Antibody variants against a BrnT family toxin

A lone tryptophan sat on one strand of the target, a BrnT family toxin, near a set of other hydrophobic side chains. The binder was an antibody Fv. All structures and binding outcomes here were predicted by computer, and none was measured.

Target sequence: MIVFDPDKDAANIAKHGVSLSRAGDMQMDEALIEVDDRFDYGEPRWIAYGELDERLHVLAFTLRGGSVRAISLRKANDREQRYVEDQRRVGSADRALSRRR

Starting Fv: VH: QVQLQQSGPRLVRPSQTLSLTCAISGDSSKQKIEVISWIRQSPSRGLEWLGRTYDVPGAPNDYAVSVKSRITVNPDTSRNQFTLQLNSVTPEDTALYYCARNDITFKRGTSNYFEYWGQGTLVTVSS VL: QSALTQPASVSGSPGQSITISCTGTSSDVRNLDTVNWYQQHPDKAPKVLLYEVSKRASGVSSRFSGSKSGNTASLTISGLQAEDQADYHCSSLTGSDLIVFGGGTKLTVL

Computed backbone of the complex, before any changes:
Amino acid sequence: MIVFDPDKDAANIAKHGVSLSRAGDMQMDEALIEVDDRFDYGEPRWIAYGELDERLHVLAFTLRGGSVRAISLRKANDREQRYVEDQRRVGSADRALSRRR
Amino acid sequence: QVQLQQSGPRLVRPSQTLSLTCAISGDSSKQKIEVISWIRQSPSRGLEWLGRTYDVPGAPNDYAVSVKSRITVNPDTSRNQFTLQLNSVTPEDTALYYCARNDITFKRGTSNYFEYWGQGTLVTVSS
Amino acid sequence: QSALTQPASVSGSPGQSITISCTGTSSDVRNLDTVNWYQQHPDKAPKVLLYEVSKRASGVSSRFSGSKSGNTASLTISGLQAEDQADYHCSSLTGSDLIVFGGGTKLTVL
């Protein structure tokens, strides 16, 4: 079950034009999942890069009760697209290993 | 087809540590986050969830309040094994122990039911 | 007392419908939107029947259905068969997202 805060969903729609409920529609076959260490959130967070509506998106999420809790969802920028393309060249084995770190 | 195979001792003495291993086979994990729980069963207490671990870097484990001070659940360095350690056991820890797995996928999103179960290991705590 | 209460036993005759209840009795139990149901035959591991109140797991007969009202979830087995004789367990999440099980219900098919 994808879980999200209704207030955060409203803010995400206002800022990015996409509902957090759309996280369940992300194409995950070649998704890149990394630890989100951009800030000290006080709790673990992760970032998933995946296709949604044929466009790369960035999902920030956490795990709660064995469920994904979506925090923000937006289109990837050009730098993020290049980053993901570079990581995909390294191969699916390296991506699987990164998910375990 | 996913299979969970349990191993570990069937007799443990009071005050020792109960250690069990759960090995998983028959799975591709590319599109999901695996969640392994340990659950025990006794005639007097029924099913009792003990704790879980996530197959994702940095994820904290969750433990039942009743055992939180004595329990550790860890992934093995091989991605196909998980362990339970329960310290300072007493005869009240005698039970049939199961490992069980649920998967988190972004498409499905559900994570709180156990689709796959190990065969069970009856552990007796006795002098 | 368990945070989820089930009757200790229920019985029915082949062809009848029976209902097993699961009632949240602790303030620490969420609103039962996360109730799951498991079937357990003797000497076997539990097998999931229903999740999220009413969703059937893969390969589970439509004779098994689930519902909730207020603080009580229900498993209904229609067209009762001898093979349905088993123990039935409910589970749910606490407010802290931990998992709790009900005490279990023994179903006897007469």

Antibody residues are marked HC (heavy chain) or LC (light chain) and numbered sequentially along each chain; unmarked residues belong to the target. At the start, CDR-H2 lay against the tryptophan, Trp46, while HC Phe106 of CDR-H3 sat among Met28, Ile33, Ala48, Leu59, Phe61 and Val68. Each design was built on the best so far, called the template.

1. Per the model, binding moved downward from the start after HC Asp55 to Glu in CDR-H2 and HC Phe106 to His. No reliable pose emerged. HC Asp55 had lacked a steady partner, so putting a polar ring into the hydrophobic cluster was the likelier cause, though the two replacements were not separated.

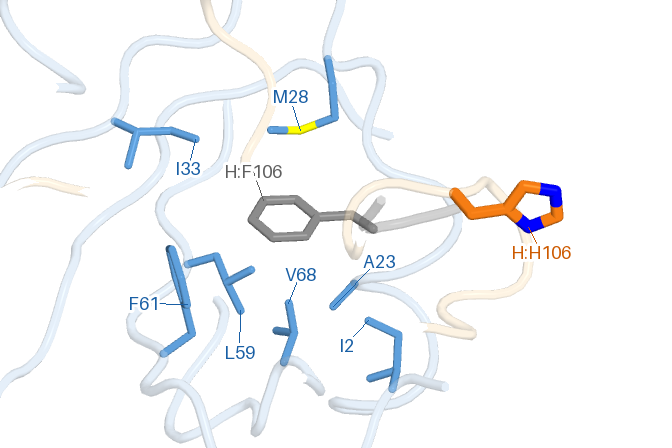
HC Phe106 to His, overlaid on the earlier pose near Met28, Leu59 and Phe61, with the old side chain gray, the new one orange and target residues blue. Only one of the repeated predictions is pictured each time, with dashes for its possible hydrogen bonds; some don't hold up in repeat predictions, and the text doesn't count them.

2. With HC Val56 to Leu in CDR-H2 and HC Gly109 to Pro in CDR-H3 in place, predicted binding rose. The longer leucine kept Trp46 and also reached Leu63. Proline lay against Met1, Ile2 and Val68, exchanging a backbone hydrogen bond with Met1 for one with Val68 as the pose shifted. Both replacements entered the template.

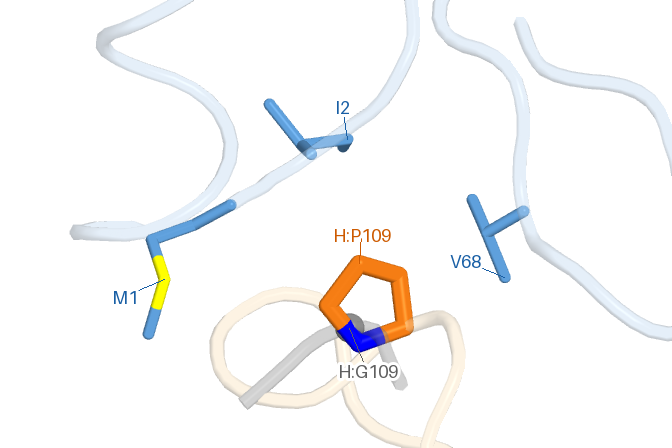
HC Gly109 to Pro, with Met1, Ile2 and Val68.

3. With HC Gln31 to Phe in CDR-H1 and HC Pro109 to Tyr applied, modelled binding was greatly reduced. Glutamine had rested on Asp29, which phenylalanine only grazed. Tyrosine met Val3 in an altered pose but gave up all of proline's contacts. Either ring could have been responsible.

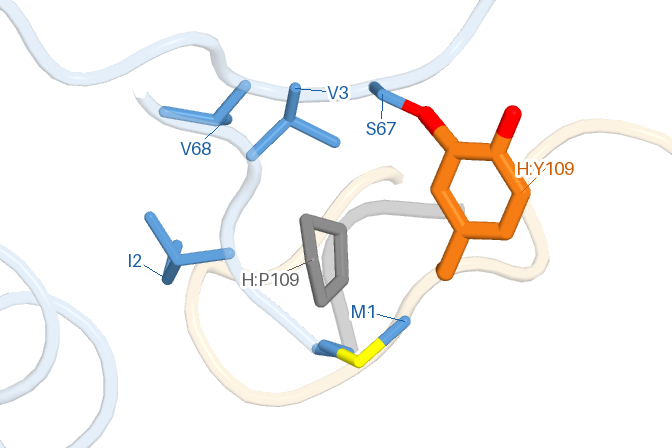
HC Pro109 to Tyr, near Met1, Val3 and Val68.

4. For the variant with HC Gly58 to Phe in CDR-H2 and HC Ile104 to Trp in CDR-H3, binding was expected to be much weaker than the template's. Both positions had only skimmed the target; now phenylalanine met Pro44, and tryptophan met Leu63 and Val68. However, HC Leu56 lost Leu63 and HC Pro109 lost its hydrogen bond, suggesting that the added bulk displaced a better fit.

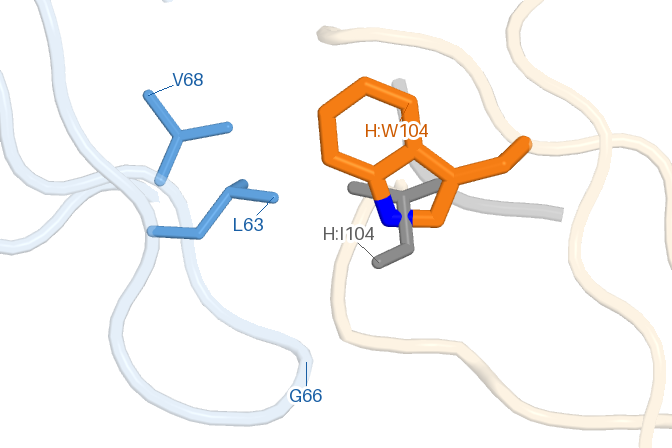
HC Ile104 to Trp, beside Leu63, Gly66 and Val68.

5. Provided HC Ile33 to Trp in CDR-H1 and HC Asn112 to Thr in CDR-H3 were present, the binder's hold was predicted to loosen sharply. Tryptophan kept Met28 and added the target's Ile33 and Phe61, while threonine traded a faint contact with Gly66 for one with Gly65. The pose moved and HC Pro109 came away from Val68, so extra local packing apparently did not pay for the disturbance.

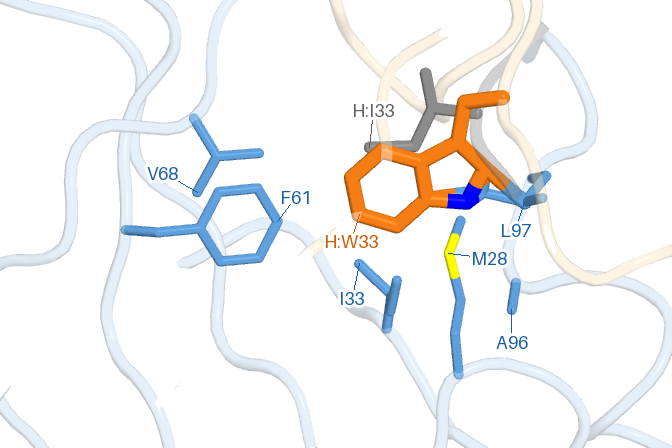
HC Ile33 to Trp, among the target's Met28, Ile33 and Phe61.

6. Checked in silico, HC Pro109 to Gly looked like a wash. Glycine lost proline's packing but restored the backbone bond with Met1, and HC Ile104 settled onto Leu63 and Gly66. This variant differed from the start only by HC Leu56, which therefore probably supplied most of the gain in design 2. The template kept proline.

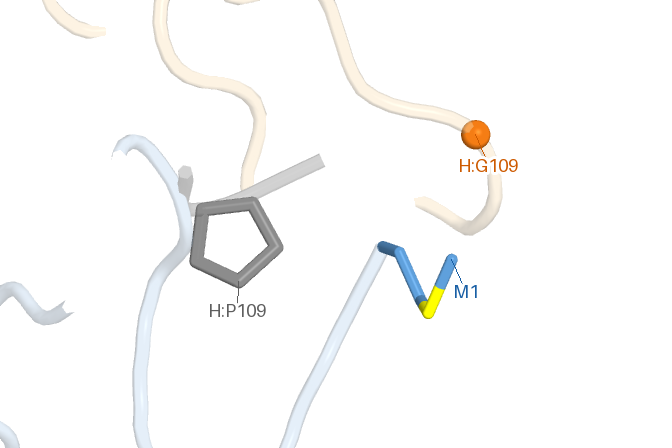
HC Pro109 to Gly beside Met1, with the old binder overlaid on the new pose.

7. Per the model, binding after HC Phe106 to Val moved steeply downward. The ring had contacted Met26, Met28, Ala48, Leu59, Phe61 and Val68, whereas the variant could not be placed with confidence. Valine is hydrophobic but short; together with the histidine result, this suggested a pocket that needed both size and nonpolar character.

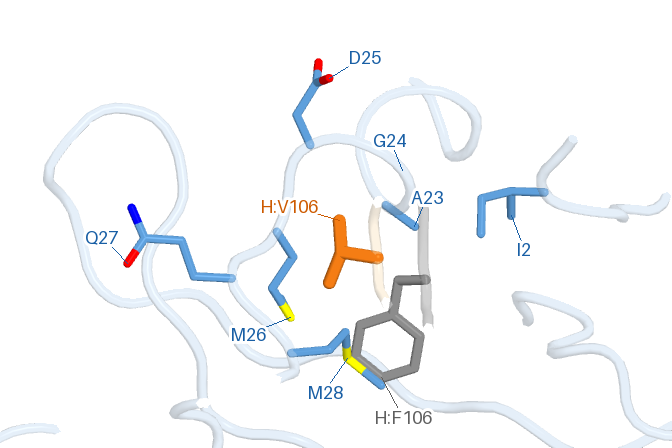
HC Phe106 to Val, with Ile2, Met26 and Met28.

8. With HC Lys30 to His in place in CDR-H1, computed binding stayed level. Lysine had brushed Met28, Asp29, Arg95 and Ala96, and histidine brushed only the first two. Such glancing contacts probably contributed little, and lysine stayed.

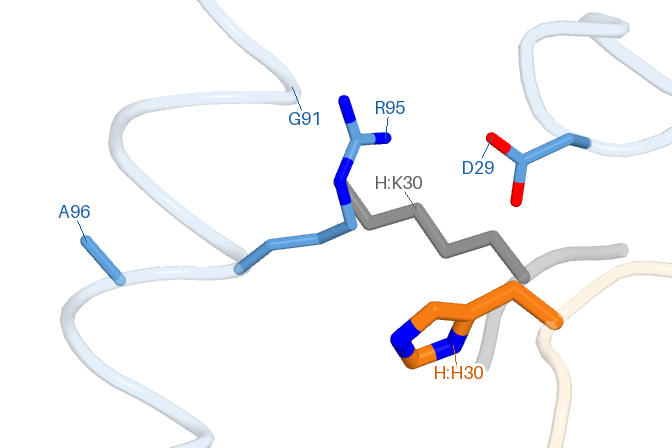
HC Lys30 to His, near Asp29, Arg95 and Ala96.

9. With HC Asp55 to Tyr applied, binding was predicted to be maintained. Aspartate had leaned on Ser98 in the target's C-terminal tail, while tyrosine scarcely reached Arg100 in a shifted pose. The Ser98 contact seemed dispensable, and the template was unchanged.

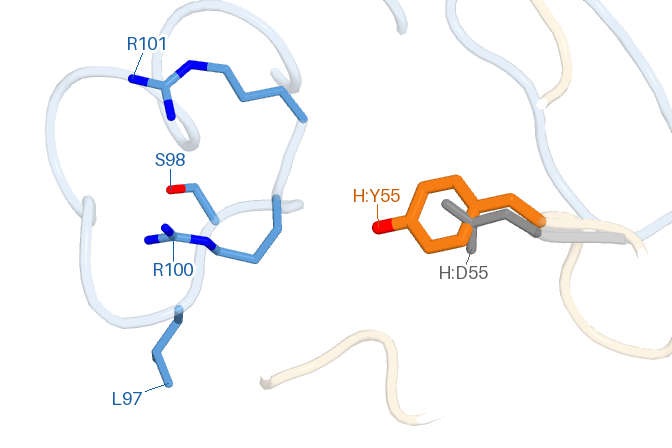
HC Asp55 to Tyr, alongside Ser98 and Arg100.

10. For the HC Pro109 to Phe variant, expected binding was weaker than the template's. The ring touched Met1 and Ser67 but lost Ile2 and Val68, including the backbone bond. Since glycine had been tolerated and the tyrosine design had fared poorly, bulk seemed the likely problem here.

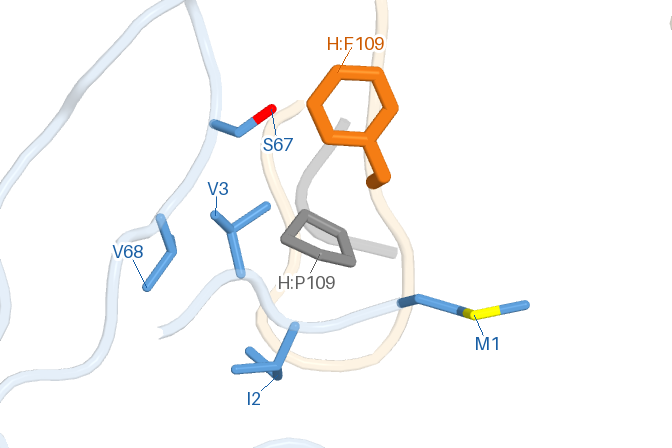
HC Pro109 to Phe, with Met1, Ser67 and Val68.

11. Provided HC Ser111 to Gly was present in CDR-H3, the modelled hold tightened greatly. Serine had made no lasting contact, but glycine's backbone formed hydrogen bonds with the Gly66 backbone and with Ser67. Removing the side chain probably let the loop approach this turn of the target. HC Gln31 also gained hydrogen bonds to Met28, Asp29 and Ala31. This design became the template.

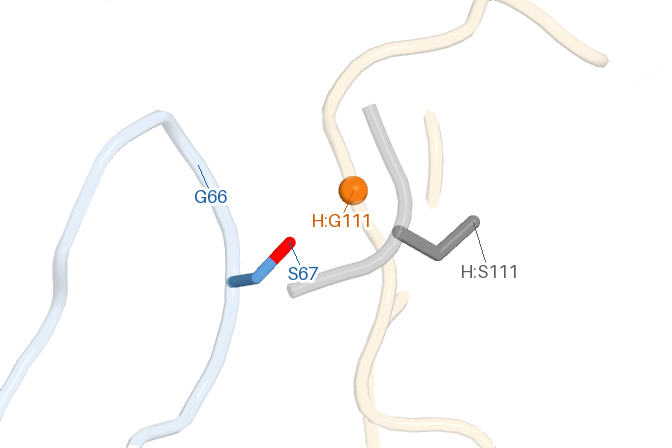
HC Ser111 to Gly beside Gly66 and Ser67, with the old binder overlaid on the new pose.

12. Checked in silico, HC Gln31 to Gly with HC Pro109 to Gly looked about even with the template. Glutamine's hydrogen bonds and proline's contacts disappeared. As the binder shifted, HC Ile104 picked up Leu63 and HC Phe106 picked up Ile2 and Ile33, which may have compensated. Neither replacement was kept.

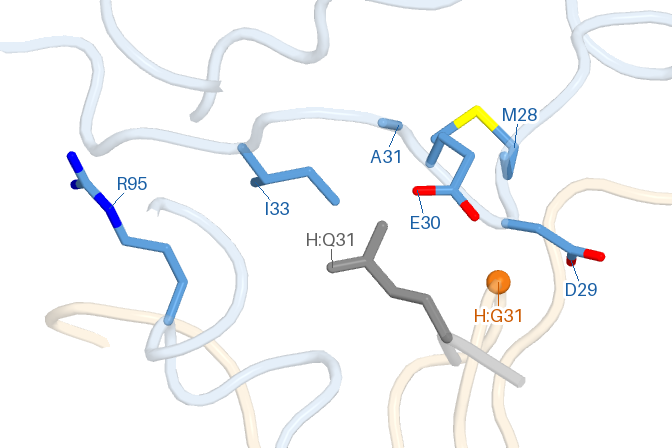
HC Gln31 to Gly, near Met28, Asp29 and Ala31.

13. Per the model, binding after HC Tyr54 to Gly and HC Asp55 to Phe, both in CDR-H2, moved far downward. Tyrosine had covered Leu63 and Gly66 and hydrogen-bonded to the latter's backbone, and aspartate had touched Arg99. Neither new residue found a steady partner. An aromatic had been tolerated at HC position 55, so losing the tyrosine was the more plausible cause, though it was not tested alone.

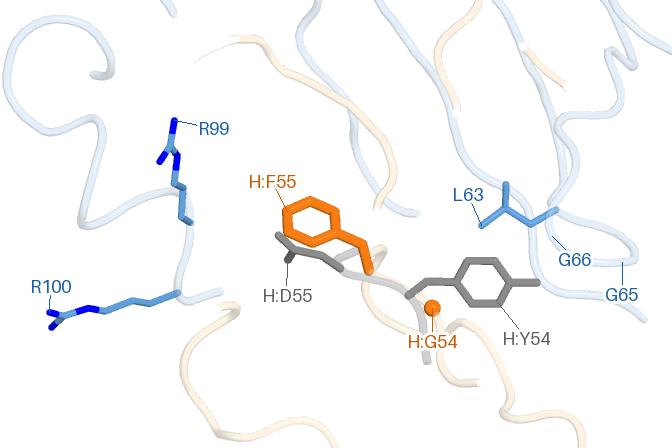
HC Tyr54 to Gly and HC Asp55 to Phe, with Leu63, Gly66 and Arg99.

14. With HC Pro57 to Arg in place in CDR-H2, predicted binding rose. Arginine preserved the hydrogen bond from its backbone to Trp46, lay against Val35, Asp94 and Ala96, and bonded to the backbones of Asp94, Arg95 and Ala96. Its reach and hydrogen-bond donors, both absent in proline, appeared to suit the tail. HC Asp55 also gained a salt bridge with Arg100. The replacement joined the template.

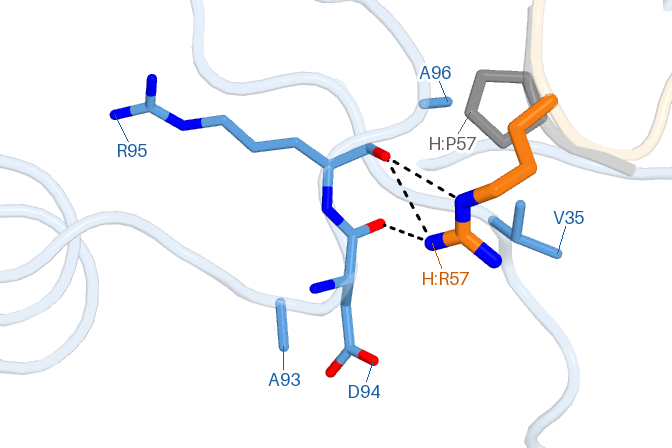
HC Pro57 to Arg, among Val35, Asp94, Arg95 and Ala96.

15. With HC Ala59 to Trp applied in CDR-H2, computed binding was severely reduced. Alanine had sat against Trp46, and the variant gave no trustworthy pose. There may have been no room for a second indole, but no contacts were available to confirm this.

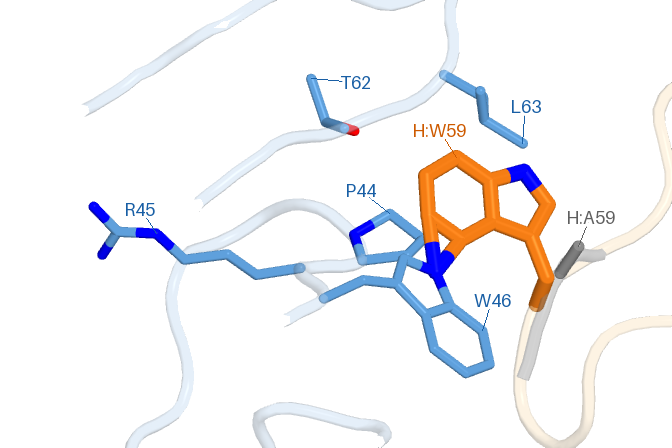
HC Ala59 to Trp, near Pro44, Trp46 and Leu63.

16. For the LC Asp97 to Asn variant in CDR-L3, binding was expected to be on par with the template's. Asparagine stayed against Gly65 but lost the hydrogen bond to its backbone, while HC Thr110 gained one to Ser67. The charge seemed inessential, and the template kept aspartate.

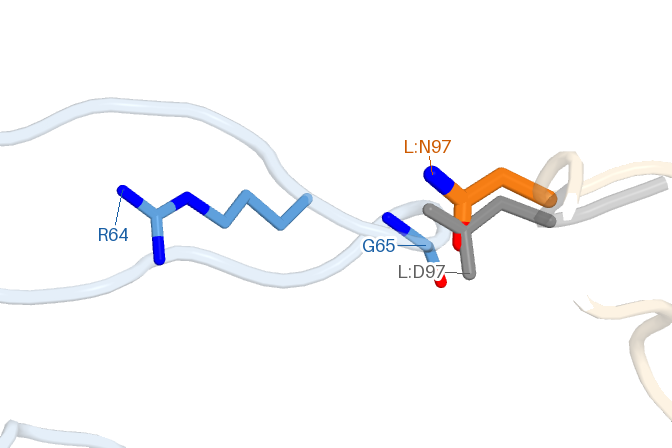
LC Asp97 to Asn, beside Arg64 and Gly65.

Design 14 ranked best overall, with a confidently modelled interface and predicted binding far above the start's. It carried HC Val56 to Leu, HC Pro57 to Arg, HC Gly109 to Pro and HC Ser111 to Gly.

Final Fv: VH: QVQLQQSGPRLVRPSQTLSLTCAISGDSSKQKIEVISWIRQSPSRGLEWLGRTYDLRGAPNDYAVSVKSRITVNPDTSRNQFTLQLNSVTPEDTALYYCARNDITFKRPTGNYFEYWGQGTLVTVSS VL: QSALTQPASVSGSPGQSITISCTGTSSDVRNLDTVNWYQQHPDKAPKVLLYEVSKRASGVSSRFSGSKSGNTASLTISGLQAEDQADYHCSSLTGSDLIVFGGGTKLTVL

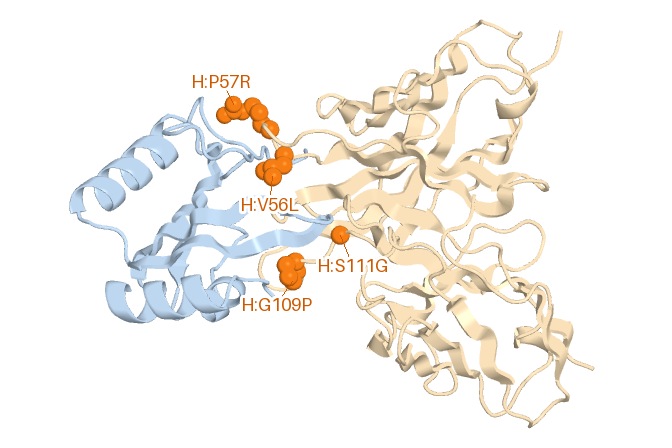
The whole final complex, with the target pale blue, the binder pale orange and side chains that differ from the start as orange spheres.

The predictions favored a large nonpolar ring at HC position 106, in the pocket lined by Met28, Leu59, Phe61 and Val68. Around Trp46 and Leu63, they favored HC Leu56, a small residue such as HC Ala59, and probably HC Tyr54. Backbone hydrogen bonding accompanied the other gains, with HC Gly111 meeting the Gly66 turn and the long, polar HC Arg57 engaging the tail.

HC position 109 accepted proline or glycine, and HC positions 30, 31 and 55 and LC position 97 each tolerated at least one replacement. The predictions argued against shrinking HC Phe106 and against aromatics at HC positions 59 and 109. Less certainly, because those replacements came in pairs, they also disfavored large rings at HC positions 33, 58 and 104, where new contacts came with a shifted pose and losses elsewhere.